The target was thiamine diphosphokinase from Fusobacteriaceae.

Target sequence: MRVAYVFFNGEFLGSKEYYLNLMKKDKGDIYCADGGANLLEKLEIIPMEIWGDFDSVPENILEKYEKLGVIIKRFPKDKDFTDGELILKYISEKKYDKIIVIGGLGGRKDHELTNLNLMFKFKNLSFVTETEDIFAIENYREFVGEKGKTISFVPFSEKIENLTLKGFKYPLTNYTLHQGESICMSNVAQNDICIVSFDKGKLVGIVIK

Starting minibinder sequence: MSREALRRENAAVVRLAQRLGVLVRWLAEDGEIVLSLPDGDERAAKYVEGDDDEAEAIREAFEELRAELEELEEEEDR

This is the structural model for those sequences.
């Protein structure tokens, strides 16, 4: 299994120890978009690569990264895409099984909402905090070993057609979920194996850990 | 060896560490490069900072750590 960790310039939303232990346990390549270097500095770890125009990264940090062997990739200032989109486009071409964003949430909500929508542009992209796993569901997903946990389903499209939830405390069978409805908030995995399926739509799953 | 080539060798050490689940940390105030292993154990290499030889001293620290990582890789292959 190939994992990519990508640091964005948001908030940790968790302890330093949580993120250090995560990356030690589930090994992967460490990437950084622009101001994500601020989070890596707090962890005192170095990335494999850092990408950006570096307006928000002190030059002395970049100089230190060069000495340490970090690959620094600069892009032109008049680009049409965010730093996060550019590095994710690059990473998505490298055939990772999972791409995990750290620091992509918190702070300004326009950034957070934009980042969450990237899960429907880039496959295998998810967001991790100490308390939440956030991911896109493509029509079918199994939840194994999550019994007792809170799991929410949030529509990111006008509707989710024929949504079926099996093994949850609040099951559904072929329900058409409309955007703005809260019926799928704070469900509970009741069985060791739980299933979500639907025909059409953009659905976000959130597991509370 | 050019400074660019020396830095590329350091990058190779970082990539090897990450493939092994080892975090590479830099303690600049102490002049240390530290490997944090998955089991919580640590390996460190020190360098002398603040002179014309600093880049070479950092490379030498990385080379010492490369040997540690290669030993760990061999142990995992057994």
């Amino acid at each position: 299994m190939r994992v990519a960790y990508v640091f964005f310039n948001g908030e940790f939303l968790g302890s330093k120890e949580y993120y250090l232990n995560l990356m030690k346990k589930d090994k992967g390549d460490i990437y950084c978009a622009d101001g994500g270097a601020n989070l890596l500095e707090k962890l005192e770890i170095i990335p494999m690569e850092i990408w950006g125009d570096f307006d928000s990264v002190p030059e002395n940090i970049l100089e230190k990264y060069e000495k340490l062997g970090v690959i620094i990739k600069r892009f032109p200032k008049d680009k049409d895409f965010t730093d996060g989109e550019l590095i994710l486009k690059y990473i998505s071409e490298k055939k990772y099984d999972k791409i995990i964003v750290i620091g992509g949430l918190g702070g300004r909500k326009d950034h957070e909402l934009t980042n969450l929508n990237l899960m429907f542009k880039f496959k295998n992209l998810s967001f991790v905090t100490e308390t939440e796993d956030i991911f896109a569901i493509e029509n079918y997903r199994e939840f194994v070993g999550e019994k007792g946990k809170t799991i929410s389903f949030v529509p990111f499209s006008e509707k989710i057609e024929n949504l079926t939830l099996k093994g949850f405390k609040y099951p559904l069978t072929n329900y058409t979920l409309h955007q703005g409805e809260s019926i799928c908030m704070s469900n509970v995995a009741q069985n060791d194996i739980c299933i979500v399926s639907f025909d059409k739509g953009k659905l976000v799953g959130i597991v509370i850990k | 060896m050019s400074r660019e080539a020396l830095r590329r060798e350091n990058a190779a050490v970082v990539r090897l560490a990450q493939r092994l689940g080892v975090l590479v940390r830099w303690l600049a105030e102490d002049g240390e490069i530290v490997l944090s292993l998955p089991d919580g154990d640590e390996r460190a290499a020190k360098y002398v900072e603040g002179d014309d030889d600093e880049a070479e001293a950092i490379r030498e620290a990385f080379e010492e750590l490369r040997a540690e990582l290669e030993e760990l890789e061999e142990e995992e292959d057994r």

All structures and binding effects described here were inferred by computation, and none was observed experimentally.

The first candidate, Asn10Tyr in the binder's first helix, was predicted to be damaging. Neither it nor the starting design could be placed on the target with confidence, so there were no contacts to explain the difference. The starting design remained the parent, the best design so far and the basis for the next edit.

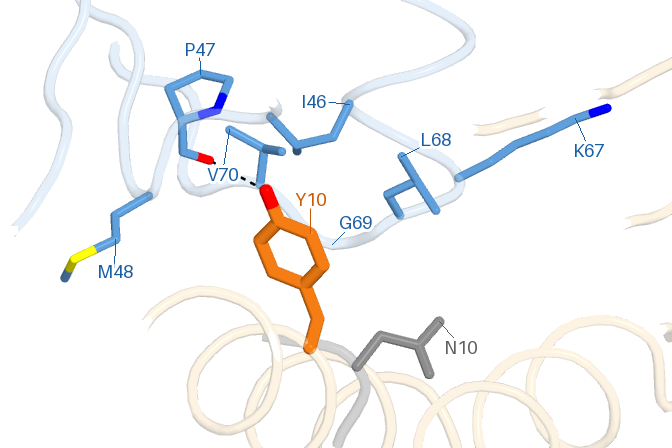
Asn10Tyr is shown near target Met48, Lys67 and Leu68, with the old side chain in gray, the new one in orange and target residues in blue. In every panel, a dashed line is a polar contact in that particular model; only those that persist from model to model count as bonds in the text.

Trp26Tyr, in the binder's first strand, was predicted to be advantageous. A defined binding mode emerged, in which Tyr26 lay against target Ile46, Lys64 and Leu68 while its backbone hydrogen-bonded to that of target Glu44. A single aromatic ring may have fitted this patch of aliphatic side chains better than the bulkier indole of tryptophan. This candidate became the parent.

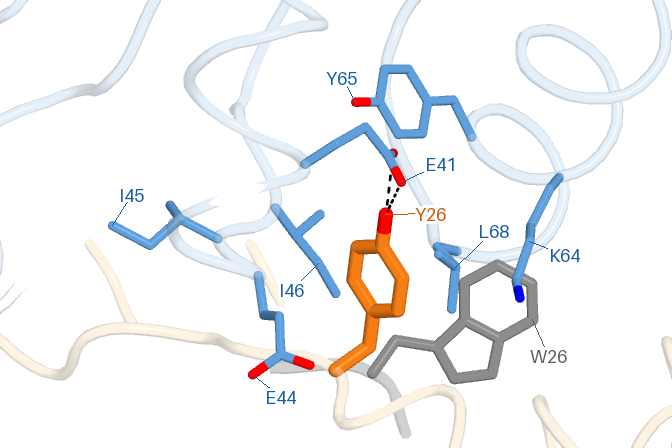
Trp26Tyr is shown with target Glu44, Ile46, Lys64 and Leu68.

At the same position, Tyr26Leu was predicted to be damaging. With the ring that had covered target Ile46, Lys64 and Leu68 removed, the binder no longer had a reliable placement. Since both tryptophan and leucine fared worse than tyrosine, the site seemed to select for size and shape beyond hydrophobicity alone. Tyr26 was kept.

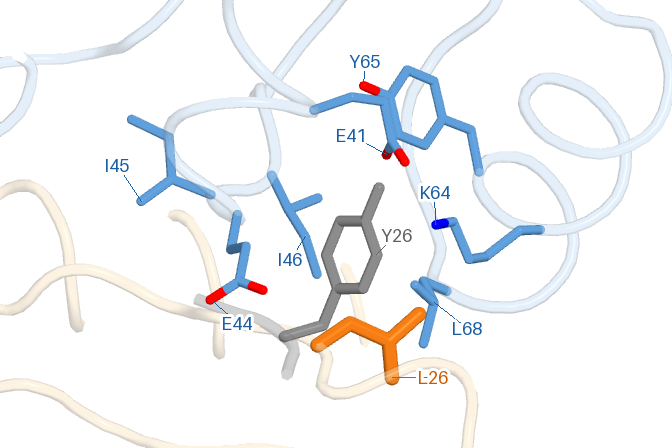
Tyr26Leu appears beside target Ile46, Lys64 and Leu68.

The next candidate combined Asn10Ala, Gln18Ile, Leu23Ala and Tyr26Leu, and was predicted to be severely damaging. In the parent's first helix, Asn10 hydrogen-bonded to the backbone of target Lys67, and Gln18 grazed the surface around target Ile30 and Met48. In its first strand, Leu23 rested on target Leu20, Met23 and Lys24. The candidate gave no dependable complex. Its setback exceeded that of Tyr26Leu alone, suggesting that the other edits added harm, though their shares could not be separated.

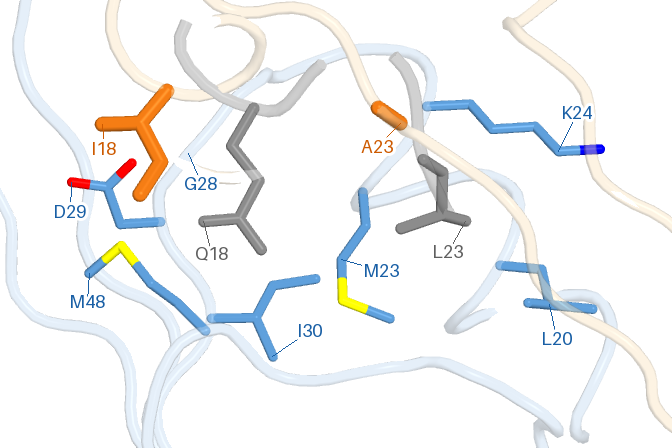
Gln18Ile and Leu23Ala are overlaid on the parent's pose, near target Leu20, Met23, Lys24, Ile30 and Met48.

Together, Arg15Met, Leu20Pro, Glu49Leu and Phe62His were predicted to be damaging, and the binder's position became uncertain. Binder Arg15 had leaned on target Met48, and Phe62, in the second helix, on target Leu68. Binder Leu20 had only brushed target Lys27, and the binder's loop residue Glu49 had no stable partner. A more polar ring against Leu68 or a proline in the first helix could each have been costly, but neither was tested alone.

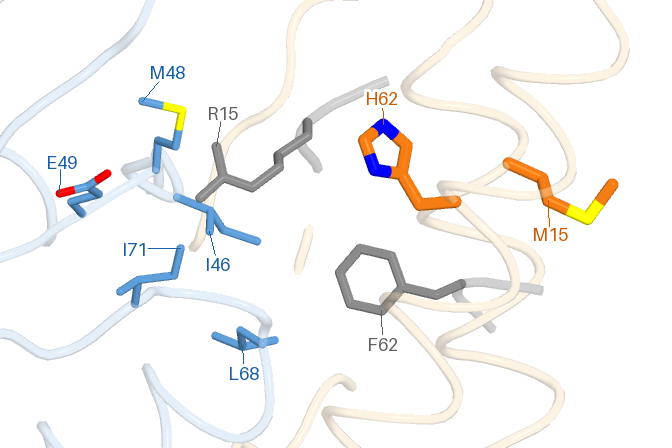
Phe62His and Arg15Met are superimposed on the parent's pose, with target Met48 and Leu68.

A candidate carrying Arg7Gly, Arg19Leu, Arg25Gln and Ala55Arg was predicted to be strongly damaging and could not be placed convincingly. In the parent, Arg7 in the first helix formed a salt bridge with target Glu66, as did Arg25 in the first strand with target Glu44. Binder Arg19 scarcely reached target Lys27, and Ala55 made no lasting contact. Loss of the charge pairs was a plausible cause, although glycine might also have loosened the helix.

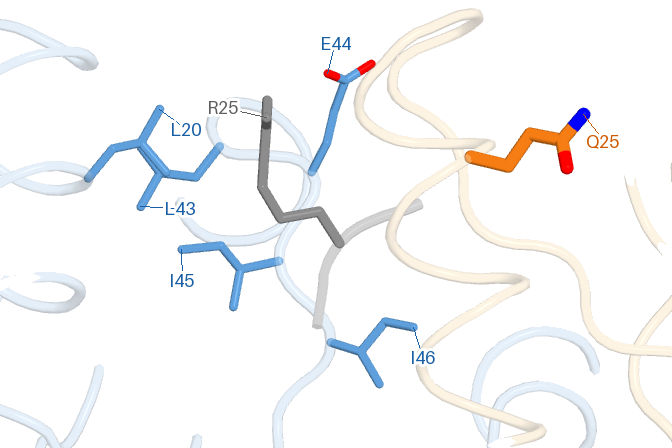
Arg25Gln is laid onto the parent's pose, beside target Glu44, Ile45 and Ile46.

Pairing Leu20Ala in the first helix with Ala44Tyr in the third strand was predicted to be damaging. Binder Leu20 had made only glancing contact with target Lys27, and Ala44 had no steady contact at all. The interface thus gave little explanation for why this candidate lacked a clear binding mode.

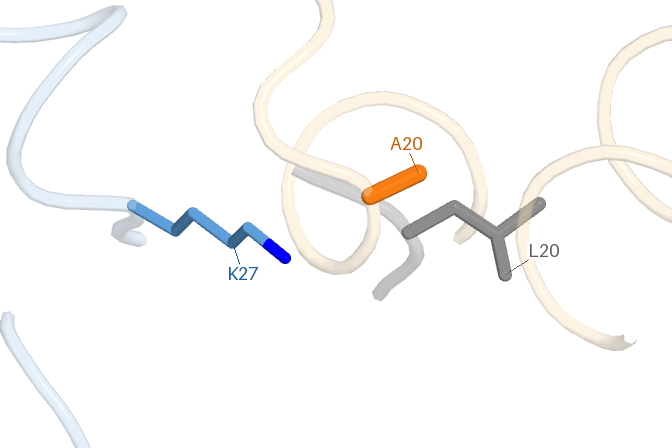
Leu20Ala is shown with target Lys27.

The single edit Leu23Arg was predicted to be damaging, leaving the complex poorly defined. The binder's leucine had sat against Leu20, Met23 and Lys24 on a target helix. Arginine probably suited this surface badly because it brought a positive charge next to both nonpolar side chains and a lysine.

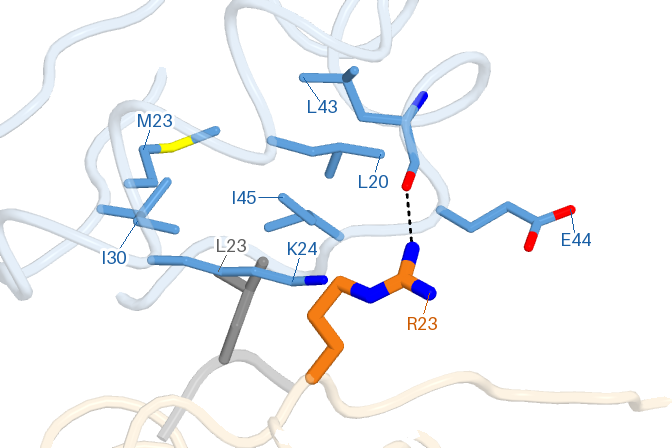
Leu23Arg is drawn with target Leu20, Met23, Lys24 and Ile45.

For Ile33Val with Glu49Tyr, the predicted effect was damaging, and no trustworthy placement was found. Ile33, in the binder's second strand, had lightly touched target Leu68, while binder Glu49 had no regular partner on the target. Such marginal contacts did not account for the result.

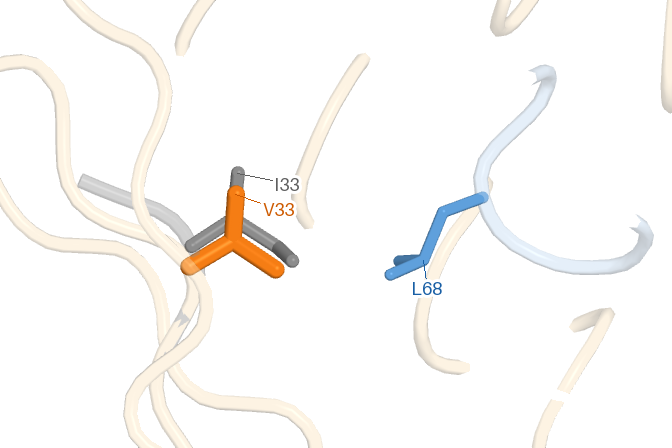
Ile33Val appears with target Leu68.

Gly21Ser, in the loop between the binder's first helix and first strand, was predicted to be severely damaging. Gly21 had only skimmed target Lys24 and Lys27, yet the serine candidate had no settled position. Glycine can adopt backbone angles that are unfavorable for other residues, and this turn may have depended on them.

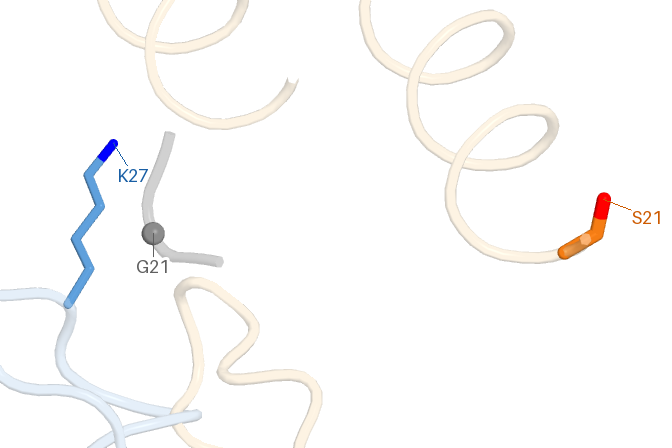
Gly21Ser is overlaid on the parent's pose, near target Lys27.

Ala11Tyr and Ala28Glu, made together, were predicted to be advantageous. In the first helix, Ala11 had hardly reached target Gly69, whereas Tyr11 packed against both Leu68 and Gly69. In a binder loop, Glu28 formed a new salt bridge with target Lys64, despite lying near the like charge of target Glu41.

The binder also shifted. Its Gln18 gained hydrogen bonds to the backbone of target Ile46 and Pro47, and its Leu20 backbone bonded to target Lys27. Binder Asn10 lost its hydrogen bond and Glu54 its salt bridge to target Lys67, and Arg15 came away from target Met48. The larger ring and the new charge pair could both have helped, but neither edit was isolated. Both were carried forward.

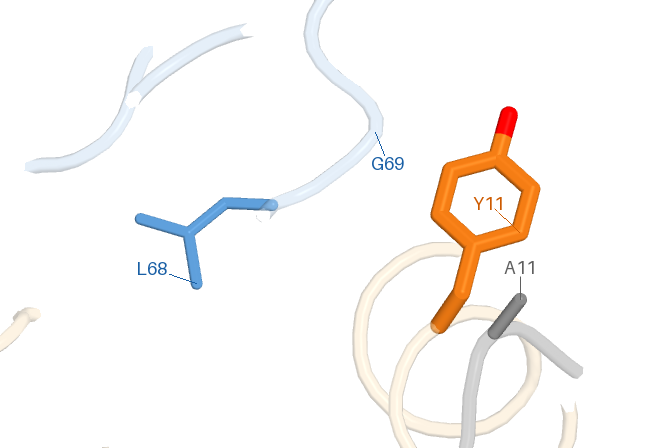
Ala11Tyr is shown with target Leu68 and Gly69, with the old binder laid onto the new pose.

On this new parent, Gly21Ser was tried again and was predicted to be strongly damaging. The glycine now lay at the fringe of target Lys27 and Gly28, and serine once more left the binder without a reliable placement. The same result in two backgrounds supported the idea that the turn needed glycine's flexibility or small size.

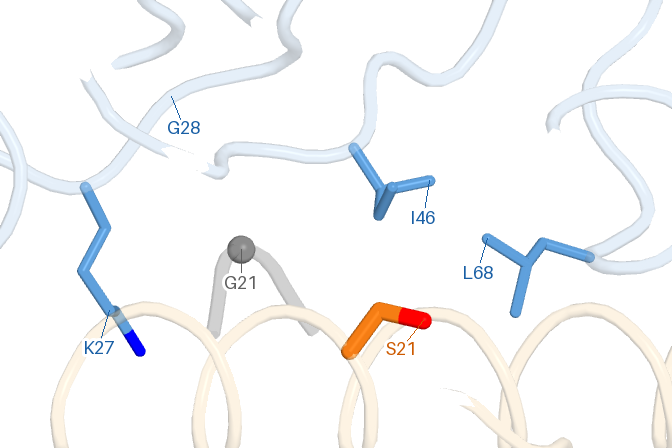
Gly21Ser is superimposed on the parent's pose, with target Lys27 and Gly28.

Val14Ile, in the first helix, was predicted to be advantageous. Valine had just grazed target Leu68, while isoleucine settled against target Ile46 and Met48. Its extra carbon probably filled the space over this hydrophobic patch more completely. As the pose adjusted, binder Tyr11 moved from target Leu68 onto Met48 and Ile71, and Arg7 packed against target Glu66. The hydrogen bonds from binder Gln18 to target Pro47 and from binder Leu20 to target Lys27 were lost. This candidate became the parent.

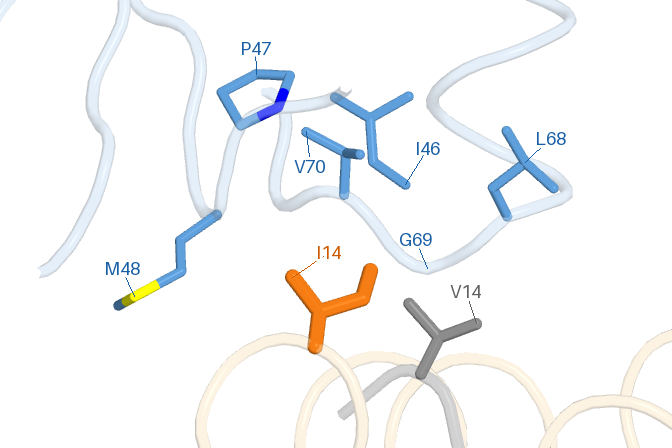
Val14Ile is drawn among target Ile46, Met48 and Leu68.

The combination of Arg8Ala, Gly31Asn, Asp41Glu and Asp77Arg was predicted to be advantageous. These positions lay in the binder's first helix, second strand, third strand and second helix, respectively, and none held a steady contact with the target before or after. An effect on the binder's own fold or charge distribution was possible, but the contacts did not explain the gain. All four edits passed into the parent.

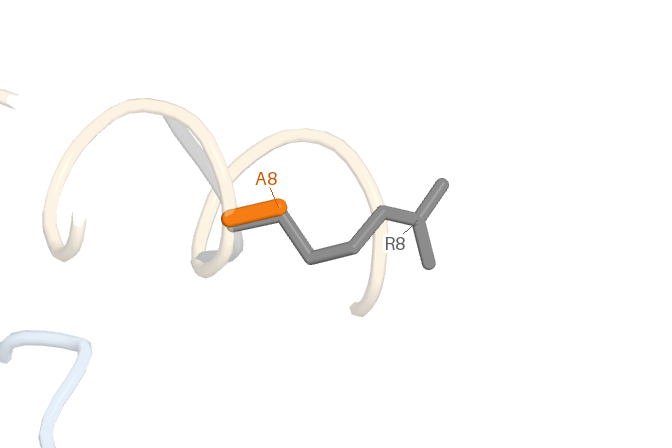
Arg8Ala is shown with no target residue close enough to draw.

Gln18Arg, Leu23Glu, Glu28Arg and Glu76Ala were jointly predicted to be severely damaging. Binder Arg18 kept glutamine's hydrogen bond to the backbone of target Ile46, but lost the bond to Ile30 and the packing against Met48. Where Leu23 had covered target Leu20, Lys24 and Ile45, Glu23 merely brushed Leu20. Arg28 traded the salt bridge with target Lys64 for one with target Glu41, and Ala76, in the second helix, gave up the bridge to target Lys27.

The binder moved as well. Its Val24 lost a backbone hydrogen bond with target Ile46, Ile14 left target Met48, and Tyr11 left target Ile71. New contacts, including a backbone bond between Tyr26 and target Glu44, apparently did not compensate. Placing a charge at position 23 was a likely contributor, given the earlier result for Leu23Arg, but blame could not be assigned to one edit.

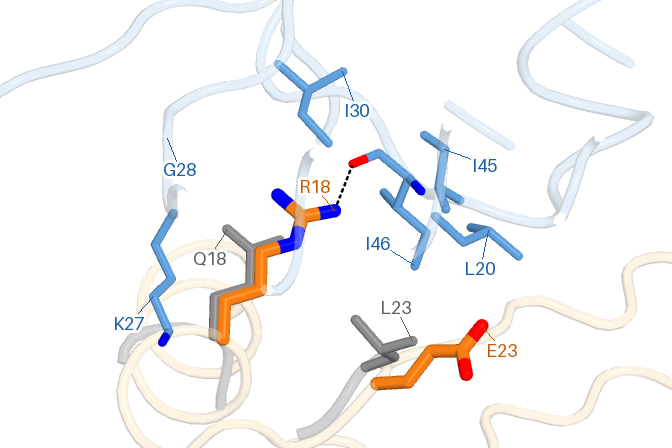
Gln18Arg and Leu23Glu are shown near target Leu20, Ile30, Ile45 and Ile46, with the old binder laid onto the new pose.

Val22Leu with Tyr47Lys was predicted to be tolerated, leaving the design about level with the parent. Binder position 22, in a loop, had no stable target contact with either side chain. In the third strand, Lys47 lost the faint contact that tyrosine had made with target Lys67. Elsewhere, binder Arg7 and Arg19 gained hydrogen bonds to target Glu66 and Lys27, respectively, and Ile33 packed against target Leu68, while Ile14 and Leu23 lost some packing. These changes may have roughly cancelled, and the parent was retained.

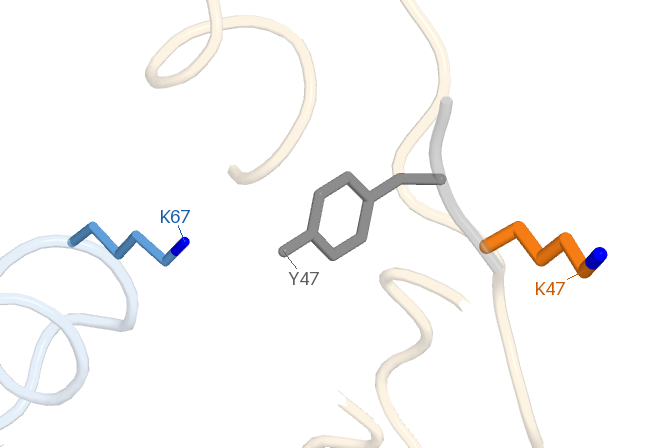
Tyr47Lys appears beside target Lys67.

In a binder loop, Glu49Asp was predicted to be tolerated, with essentially no change. Neither residue engaged the target consistently, and shortening the side chain preserved its negative charge, which probably explained the neutral result. The edit was not carried forward.

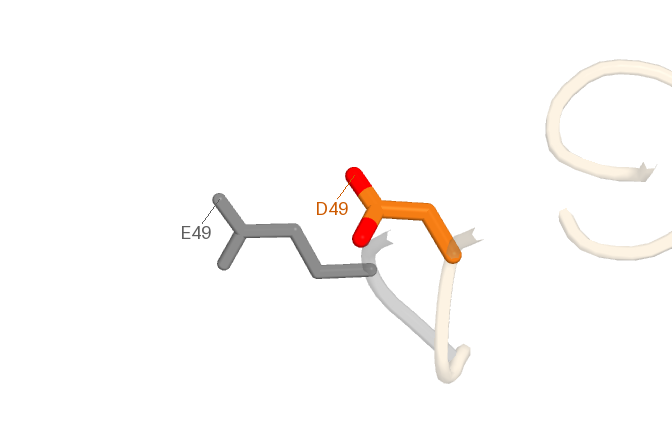
Glu49Asp is shown without target residues, as none lay close enough to draw.

On its own, Val22Leu was predicted to be damaging. The residue again made no steady target contact, but the pose shifted. Binder Tyr11 slid from target Met48 and Ile71 to Lys67 and Leu68, and Arg7 lost its packing against target Glu66, although Gln18 regained a bond to the backbone of target Pro47. This partly reversed the rearrangement seen with Val14Ile, suggesting an indirect effect of the loop on how the helix sat. It was unclear why the edit had been tolerated alongside Tyr47Lys. The parent was kept.

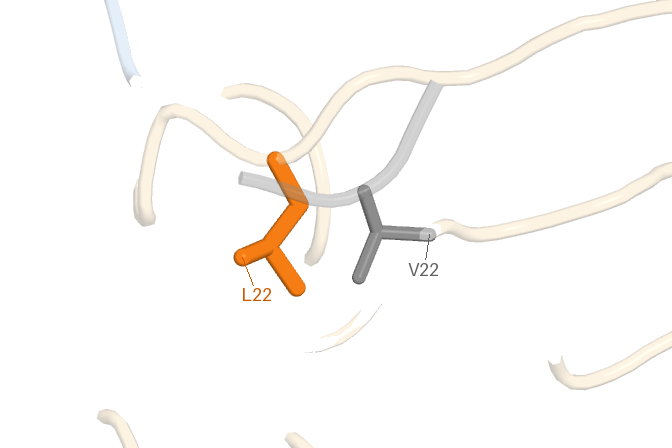
Val22Leu appears in close-up, with no target residue near enough to be drawn.

The best design overall therefore carried Trp26Tyr, Ala11Tyr, Ala28Glu, Val14Ile, Arg8Ala, Gly31Asn, Asp41Glu and Asp77Arg. It was predicted to be far better than the starting design, and its interface was modelled with confidence.

Final sequence: MSREALRAENYAVIRLAQRLGVLVRYLEEDNEIVLSLPDGEERAAKYVEGDDDEAEAIREAFEELRAELEELEEEERR

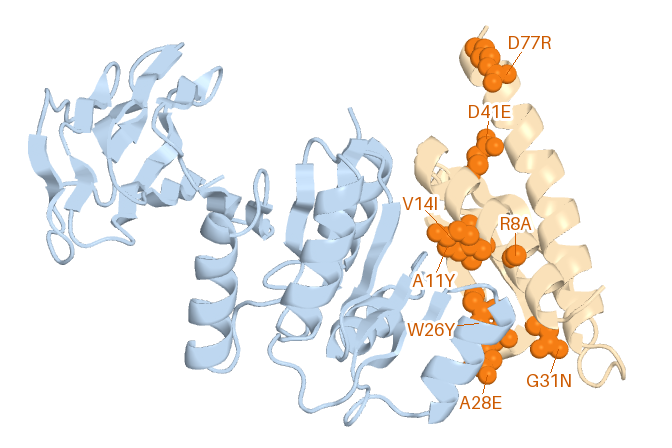
The whole final complex is shown with the target in pale blue, the binder in pale orange and the side chains that differ from the start as orange spheres.

Overall, the predictions favored a binder that covered the target's nonpolar surface around Ile46, Met48, Leu68 and Ile71 with well-fitted side chains. Single edits gave the clearest evidence: tyrosine outdid tryptophan and leucine at binder position 26, against target Lys64 and Leu68, and isoleucine outdid valine at position 14, against target Ile46 and Met48. Binder Tyr11 extended this cover over target Met48 and Ile71 while hydrogen-bonding to target Glu49. Binder Arg15 also lay on Met48, and Asn10 and Phe62 on Leu68. At binder position 23, facing target Leu20, Lys24 and Ile45, nonpolar leucine was preferred.

Around this packing, the favored design paired its Val24 backbone with that of target Ile46 and used the amide of Gln18 to reach the backbone of target Ile30 and Ile46. It also offered complementary charges: Arg7 and Arg25 for target Glu66 and Glu44, and Glu28, Glu54 and Glu76 for target Lys64, Lys67 and Lys27, respectively. None of these charge pairs was tested by a single edit. The predictions argued against putting a charge at binder position 23, replacing Tyr26 with leucine or tryptophan, and combining edits that stripped away salt bridges. They also favored leaving the binder's Gly21 and Val22 loop intact, even though it made little direct contact with the target.